The target is the mRNA interferase EndoA from bacteria, an enzyme that cuts messenger RNA; the sequence below may be one domain of it. The binder is a minibinder of 64 residues, and the stretches that matter here are two helices and the loop joining them.

Target sequence: MKEKIICRGDLFYYDFGDNSGSVQSGERPVLVVQADDYNQNAPTIIVAAVTSVIKKRYLPSHIILGEEFGLKKPSMVLLEQIRTVNREDLREYIGTVDDDKLFRQINATLKKTFGLWVYKPEGKENIRCLCPKCLNDYIHNPDYIVRRLDPFAKRKDRCDKCDGDGWDYVVTDRYSSKKEKRGSNDRK

Starting binder sequence: MLTKEERRRILLQMIKRMRRLHDQWVEIIDSGDNSDEAIARKNELERQMDAVWDEMHAFYESGQ

Modelled complex:
Amino acid sequence: MKEKIICRGDLFYYDFGDNSGSVQSGERPVLVVQADDYNQNAPTIIVAAVTSVIKKRYLPSHIILGEEFGLKKPSMVLLEQIRTVNREDLREYIGTVDDDKLFRQINATLKKTFGLWVYKPEGKENIRCLCPKCLNDYIHNPDYIVRRLDPFAKRKDRCDKCDGDGWDYVVTDRYSSKKEKRGSNDRK
Amino acid sequence: MLTKEERRRILLQMIKRMRRLHDQWVEIIDSGDNSDEAIARKNELERQMDAVWDEMHAFYESGQ
């Protein structure tokens, strides 16, 4: 008996059951977002919900899909509505998102949705290289807003405060003099 | 009378327009611009997206 082949970017039907609020219910398409290395043998698959009904509440995590990928109706994948499902519970194959530009957009949107987004700040101010210990001085301090500069960086650098290894962060003073007065050295 | 292929092509054009509107909307959200001008543009884009979405579904339903 042939095992079903499941690839990232595939669309399948899946029955969400009964849910409340903005979480999707009933049998609907889902988009496979799990990596193919895991899809080959995994008993579970990570998917994103697809809907043809928009409650006119748009999110940056939404991407418009249509019949060019086998969907019956104009639809939207909700990349913020991620669920783990059993492999055997994926129903009929619908199609695959095989457009290179759209596939890259899905990837970038997932990264942003999970907080893996890379900011490109103007100039060099507010960038700090911080090891985990030194990072705690900022991340638990309400005076600062901290965000990883490049979540896809492959190599650590020397921490600015110690000799440990760390990542680059954008560290923004939440109460900078920008609110009260211009001319602080924290320019944006 | 429109063929199935002609209807699919028309729907695809509407989908592409919806994607362009949504991309423009996302660009405003990502910019963090909260000026009155940015908010007005965001609201206008939302109105346009609502209209295109409703039109796409009405067109799809007319071919059922």

The site on the target mixes greasy and charged surface. Tyr58, Leu59, Pro60, Ile64, Pro74 and Met76 offer aromatic and aliphatic area. Around them stand charged residues: Lys56, Lys72, Lys73 and Lys112 are positive, Glu67 and Glu68 negative. Further along lie Ile145, Arg147 and the stretch from Val170 to Ser176, where exposed backbone can also take part in hydrogen bonds.

The starting binder lays both helices across this surface. From helix 1, Arg8, Leu11, Leu12, Ile15, Met18, Arg19, His22, Asp23, Trp25, Val26, Ile29 and Asp30 face the target. From helix 2 come Met49, Asp50, Trp53, Met56, His57 and Tyr60. Each candidate below changes the working design, the best version so far, at one position.

Everything that follows, the structures as well as the verdicts on binding, is derived from computer predictions of the complex and not from laboratory measurement.

The first candidate places tryptophan in place of Asp50, on helix 2. The modelled interface deteriorates sharply, and the working design stays as it is. Asp50 lies against the target's Lys56 and Tyr58, with hydrogen bonds to Tyr58 from both its side chain and its backbone. With tryptophan there, the prediction settles on no reliable placement, so the new contacts cannot be read. A likely reason for the loss is that tryptophan is far bulkier than aspartate and brings no negative charge to the neighbourhood of Lys56.

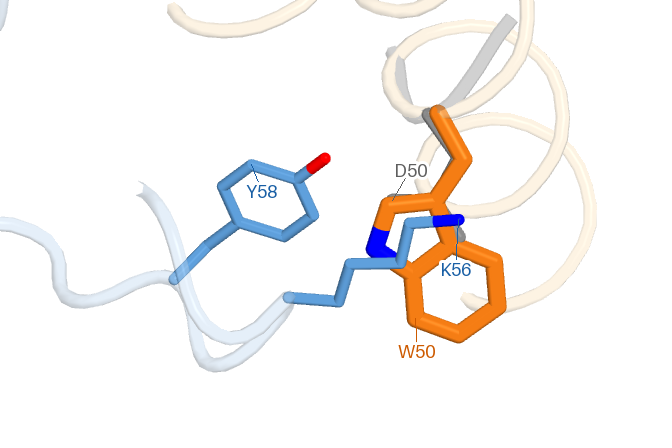
Tryptophan in place of the binder's Asp50, laid onto the earlier design's pose, near the target's Lys56 and Tyr58; the old side chain is gray, the new one orange and the target's residues blue. These views use one predicted model apiece and draw its polar contacts as dashes; the description keeps to bonds found in a majority of the models.

Next comes leucine in place of Asp30, near the end of helix 1. The modelled interface deteriorates, and the substitution is dropped. Asp30 forms a salt bridge with the target's Lys112. Leucine rests on the target's Pro60 instead, and the binder shifts in its predicted pose. Leucine is uncharged and cannot pair with Lys112, which probably costs more than the new greasy contact returns.

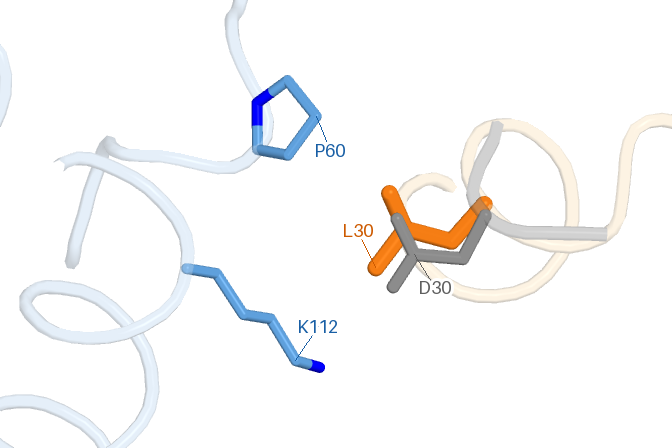
Leucine in place of the binder's Asp30, with the target's Pro60 and Lys112.

At the same position, another candidate carries histidine in place of Asp30. Again the modelled interface deteriorates, and the working design is kept. Histidine touches both Pro60 and Lys112 of the target, yet the salt bridge is gone. Contact with the lysine is evidently not enough; the negative charge seems to be what matters, and neither histidine nor leucine supplies it.

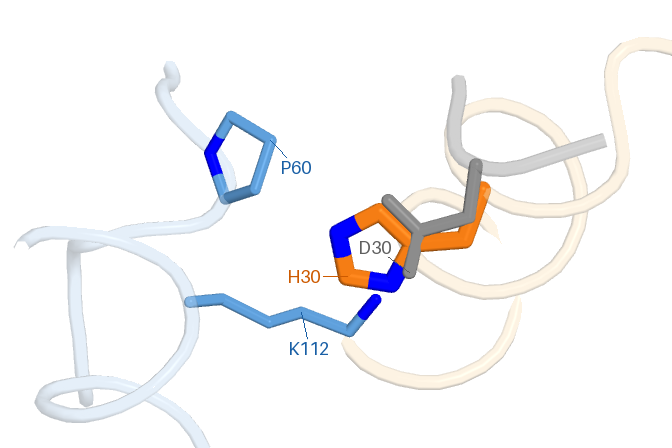
Histidine in place of the binder's Asp30, with the target's Pro60 and Lys112.

On helix 2, lysine in place of Glu46 is the next substitution. The modelled interface improves, and this version becomes the working design. Glu46 had only a marginal contact with the target's Tyr58. The lysine side chain hydrogen-bonds to the backbone of Lys56 and lies against the target's Tyr58 and Tyr175. Its length and flexibility plausibly help it reach them. Other contacts move too: the binder's Ile29 leaves Pro60 for Ile145 and gains a backbone hydrogen bond to Thr172, while Asp50 loosens its hold on Tyr58.

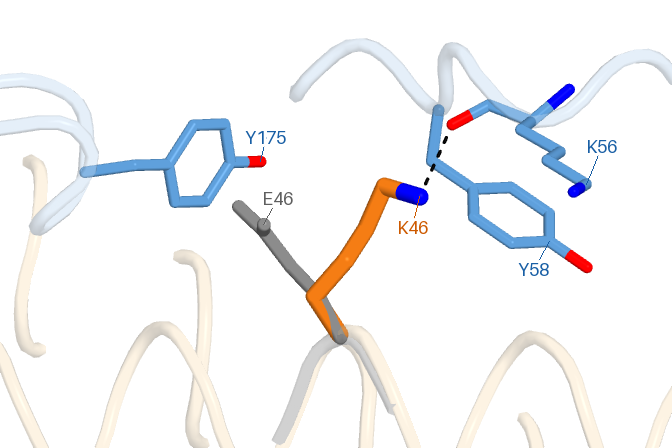
Lysine in place of the binder's Glu46, with the old binder laid onto the new pose, near the target's Lys56, Tyr58 and Tyr175.

Aspartate in place of Asn43, also on helix 2, follows. The modelled interface deteriorates, so Asn43 remains. The asparagine side chain hydrogen-bonds to both the backbone and the side chain of the target's Ser176 and packs against that residue. Aspartate keeps no lasting contact with the target. The two side chains are almost the same size, so the exchange of a neutral amide for a negative charge is the likelier cause. Ile29 also loses its contacts with Ile145 and Thr172.

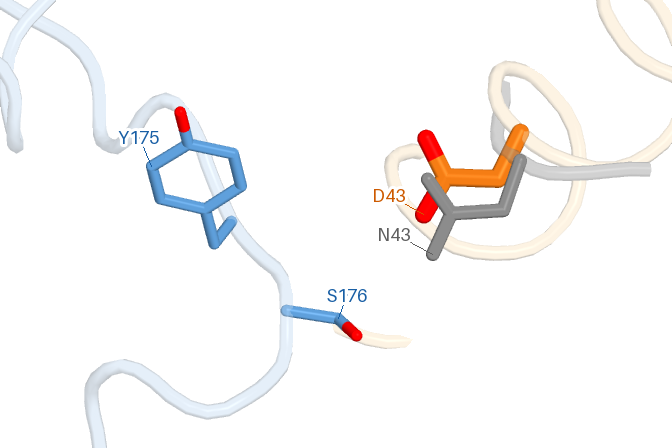
Aspartate in place of the binder's Asn43, with the target's Tyr175 and Ser176.

Asp50 is then revisited, with asparagine in its place. The modelled interface deteriorates sharply, and the working design is unchanged. Asparagine does hydrogen-bond to the target's Tyr58, so that contact alone does not secure the position. What it lacks is the negative charge, which probably suits the nearby Lys56. The pose also shifts, and the binder's Arg8 and Ile29 lose contacts well away from the substitution.

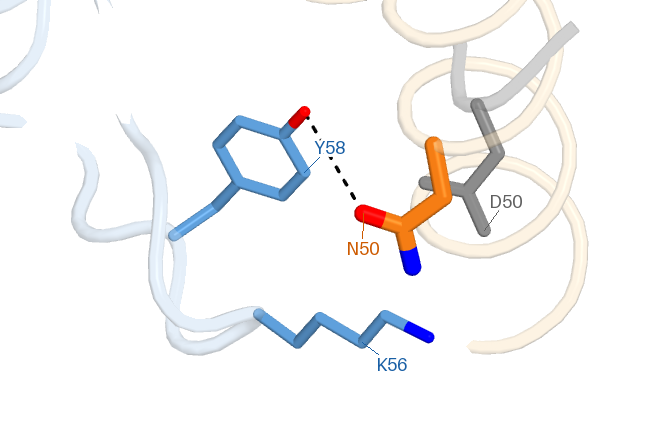
Asparagine in place of the binder's Asp50, with the target's Lys56 and Tyr58.

Another candidate has lysine in place of Ile29, on helix 1. The modelled interface deteriorates, and the isoleucine stays. Ile29 packs against the target's Ile145, and its backbone hydrogen-bonds to Arg147 and Thr172. Lysine moves to Pro60, the pose shifts, and those contacts disappear. The neighbouring Asp30 loses its salt bridge with Arg147 as well. A charged side chain is probably a poor substitute for a greasy one beside Ile145.

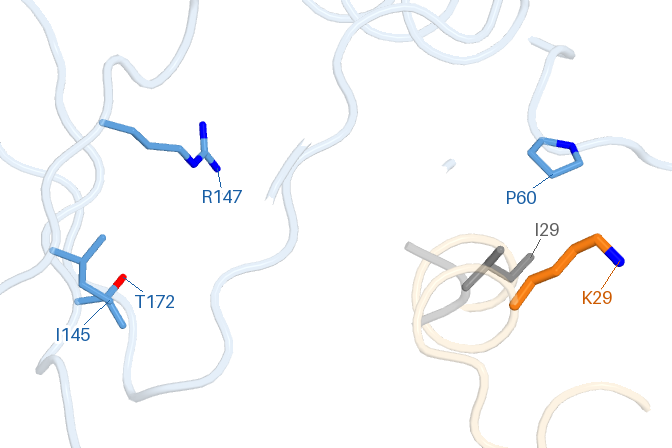
Lysine in place of the binder's Ile29, with the target's Pro60, Ile145, Arg147 and Thr172.

Helix 2 is changed again, by alanine in place of Met56. The modelled interface improves, and the alanine is carried forward alongside Lys46. Both methionine and alanine rest on the target's Pro74, so the local contact survives the loss of bulk. Elsewhere, the binder's Trp25 gains a hydrogen bond to the backbone of Arg174, and Ser31 pairs backbone to backbone with Glu122. His22 exchanges some contacts for others. These gains accompany the improvement, but the contacts do not show how a shorter side chain at position 56 would bring them about.

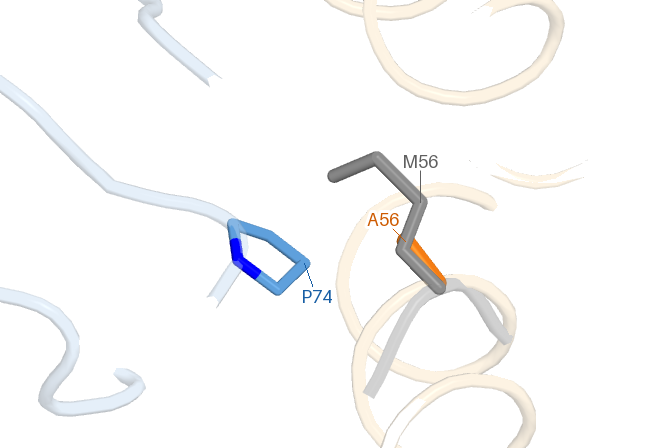
Alanine in place of the binder's Met56, with the target's Pro74.

Now glutamine stands in place of Trp53, on helix 2. The modelled interface deteriorates sharply, and the tryptophan is retained. Trp53 spreads over the target's Ile54, Ile64, Pro74, Ser75 and Met76, a largely greasy surface. For the glutamine version the prediction gives no dependable pose. Glutamine is smaller and polar, and so is presumably unable to replace the broad aromatic contact.

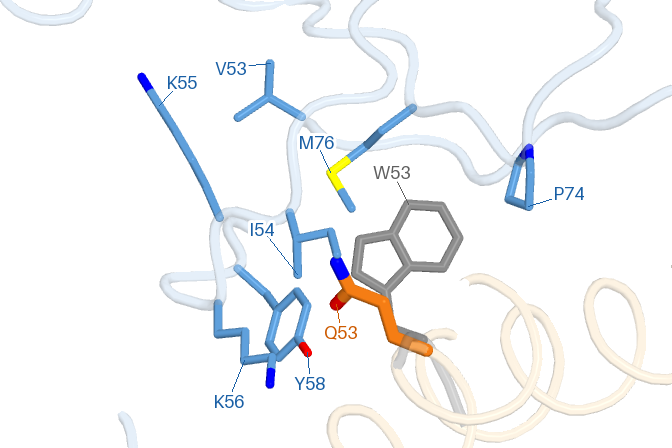
Glutamine in place of the binder's Trp53, laid onto the earlier design's pose, near the target's Val53, Ile54, Lys55, Lys56, Tyr58, Pro74 and Met76.

The following candidate puts asparagine in place of Asp23, on helix 1. The modelled interface deteriorates, and Asp23 is kept. Both side chains hydrogen-bond to the target's Gln105, so the local contact does not explain the result. The changes lie nearby: Trp25 loses its hydrogen bond to the backbone of Arg174 and its packing on Tyr175, and His22 leaves Tyr58. Loss of the negative charge is a possible cause.

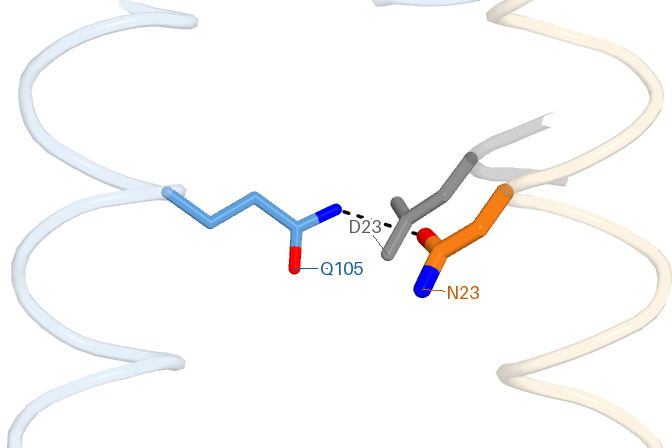
Asparagine in place of the binder's Asp23, with the target's Gln105.

A milder change on helix 1 is valine in place of Ile15. The modelled interface stays about level, and the working design is not replaced. Either side chain packs against the target's Gly66 and Pro74. Valine is only slightly smaller and equally greasy, which fits the small effect.

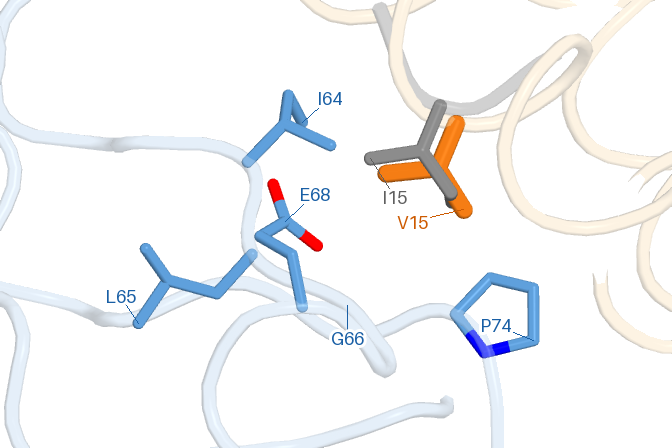
Valine in place of the binder's Ile15, with the target's Ile64, Leu65, Gly66, Glu68 and Pro74.

Position 23 returns with glutamate in place of Asp23. The modelled interface is essentially unchanged, and the aspartate remains. Glutamate packs on the target's Gln105 and forms a salt bridge with Lys101. Unlike asparagine, it preserves the negative charge, which may be why it holds level where asparagine does not.

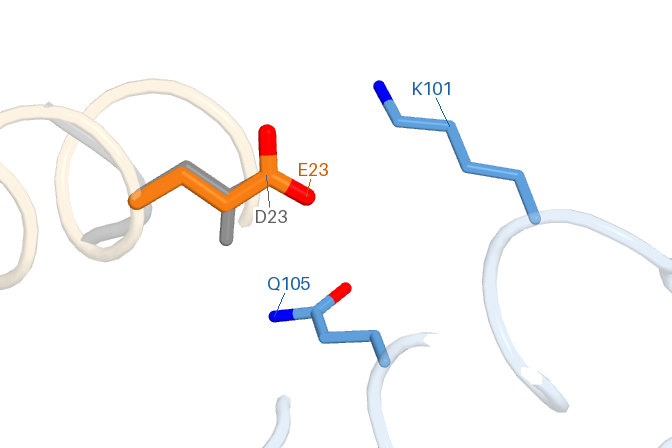
Glutamate in place of the binder's Asp23, with the target's Lys101 and Gln105.

In the loop between the helices, lysine is tried in place of Asn34. The modelled interface deteriorates, and Asn34 stays. The asparagine side chain hydrogen-bonds to the backbone of the target's Val171 and Asp173 and packs on Thr172. Lysine makes no lasting contact there, probably because it lacks the compact amide that serves those bonds. Trp25 also gives up its contacts with Arg174 and Tyr175.

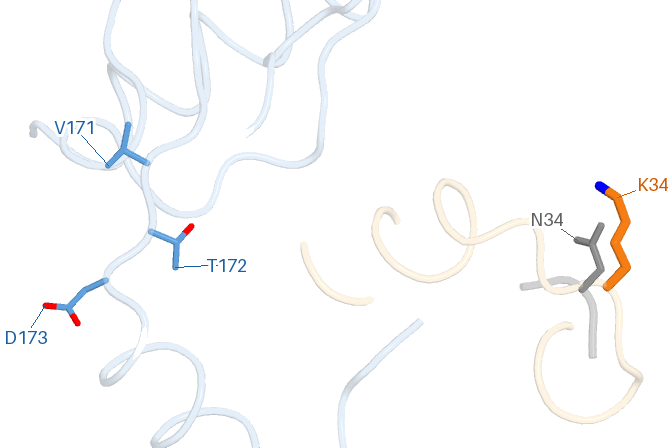
Lysine in place of the binder's Asn34, with the target's Val171, Thr172 and Asp173.

Tyrosine in place of Ile28, on helix 1, makes the next candidate. The modelled interface deteriorates, and the substitution is set aside. Ile28 has at most a fleeting contact with the target's Thr172, and tyrosine has no steady one. Asp50 even gains packing on Tyr58. The contacts therefore leave the decline unexplained.

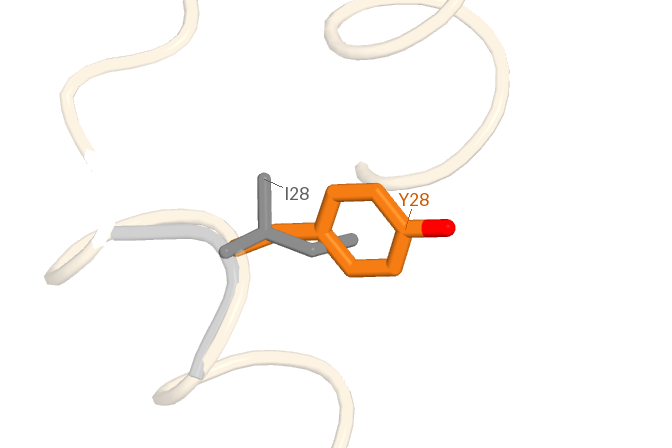
Tyrosine in place of the binder's Ile28, with the old binder laid onto the new pose; no target residue is close enough to be drawn.

Glycine in place of Asp50 tests the position without a side chain. The modelled interface deteriorates sharply, and the aspartate is kept. Its packing on the target's Lys56 and its hydrogen bonds to Tyr58 all vanish. Glycine, like tryptophan and asparagine, carries no negative charge, the one feature all three replacements lack. His22 also loses its hydrogen bond to the backbone of Leu59.

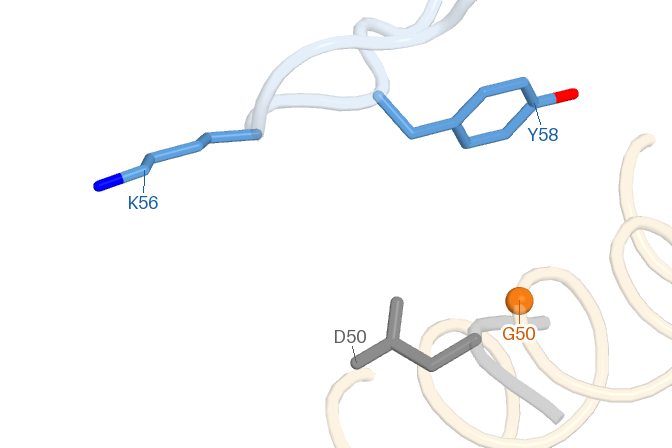
Glycine in place of the binder's Asp50, with the target's Lys56 and Tyr58.

Near the start of helix 1, glutamine goes in place of Leu11. The modelled interface barely changes, and the working design stands. Leucine only grazes the target's Glu67, Lys72 and Pro74, whereas glutamine packs on Pro74. With so light a contact to begin with, the position plausibly tolerates a polar side chain.

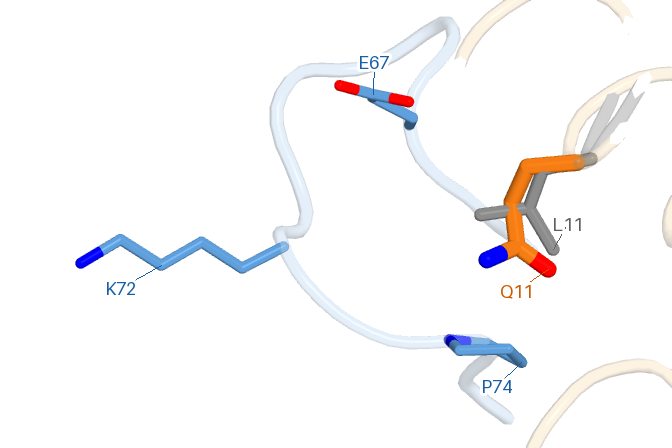
Glutamine in place of the binder's Leu11, with the target's Glu67, Lys72 and Pro74.

One turn earlier on the same helix, histidine is placed in place of Arg8. The modelled interface deteriorates, and Arg8 is retained. Arginine packs on the target's Glu67 and forms a salt bridge with it. Histidine still packs there and hydrogen-bonds to Glu67, but the salt bridge is lost. Arginine's dependable positive charge is probably the better match for this glutamate.

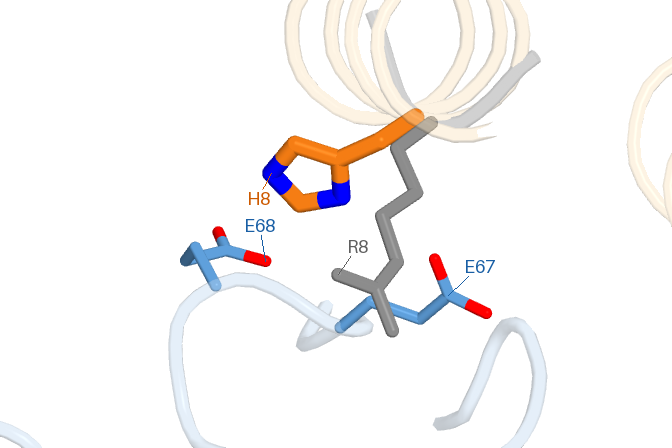
Histidine in place of the binder's Arg8, with the target's Glu67 and Glu68.

The best design overall is therefore the starting binder with lysine at position 46 and alanine at position 56. Its modelled interface is far better than that of the starting design, and its pose is predicted with confidence.

Final binder sequence: MLTKEERRRILLQMIKRMRRLHDQWVEIIDSGDNSDEAIARKNELKRQMDAVWDEAHAFYESGQ

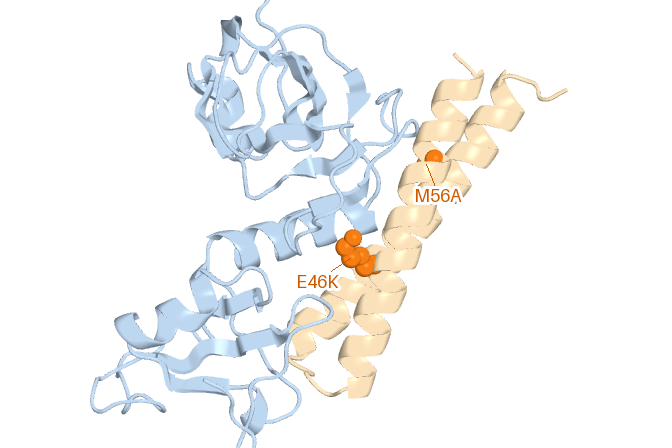
The whole final complex, with the target in pale blue, the binder in pale orange and the side chains that differ from the start shown as orange spheres.

Taken together, the predictions favor a binder that matches this target's charges and covers its greasy surface. On helix 2, position 50 calls for aspartate beside Lys56 and Tyr58; every replacement tried there is sharply worse, even asparagine with its hydrogen bond to Tyr58. Position 53 favors tryptophan over the patch formed by Ile54, Ile64, Pro74 and Met76, and glutamine is a poor exchange. Lysine suits position 46, where it reaches the backbone of Lys56, and a small alanine suits position 56 against Pro74.

On helix 1, the predictions favor a negative charge at position 30, facing Lys112 and Arg147, and at position 23, near Lys101 and Gln105, where aspartate and glutamate do about equally well. Arginine is preferred to histidine at position 8, opposite Glu67. Position 29 favors greasy isoleucine over lysine beside Ile145. Asparagine serves best of the side chains tried at positions 34 and 43, where its amide meets the stretch from Val171 to Ser176.

Positions 11 and 15 are more forgiving of the single changes tried. Position 28 is a caution: tyrosine is unfavorable there for reasons the contacts do not reveal. Above all, the predictions advise against removing a charge that faces an opposite one, and against assuming that a surviving hydrogen bond means a surviving interface.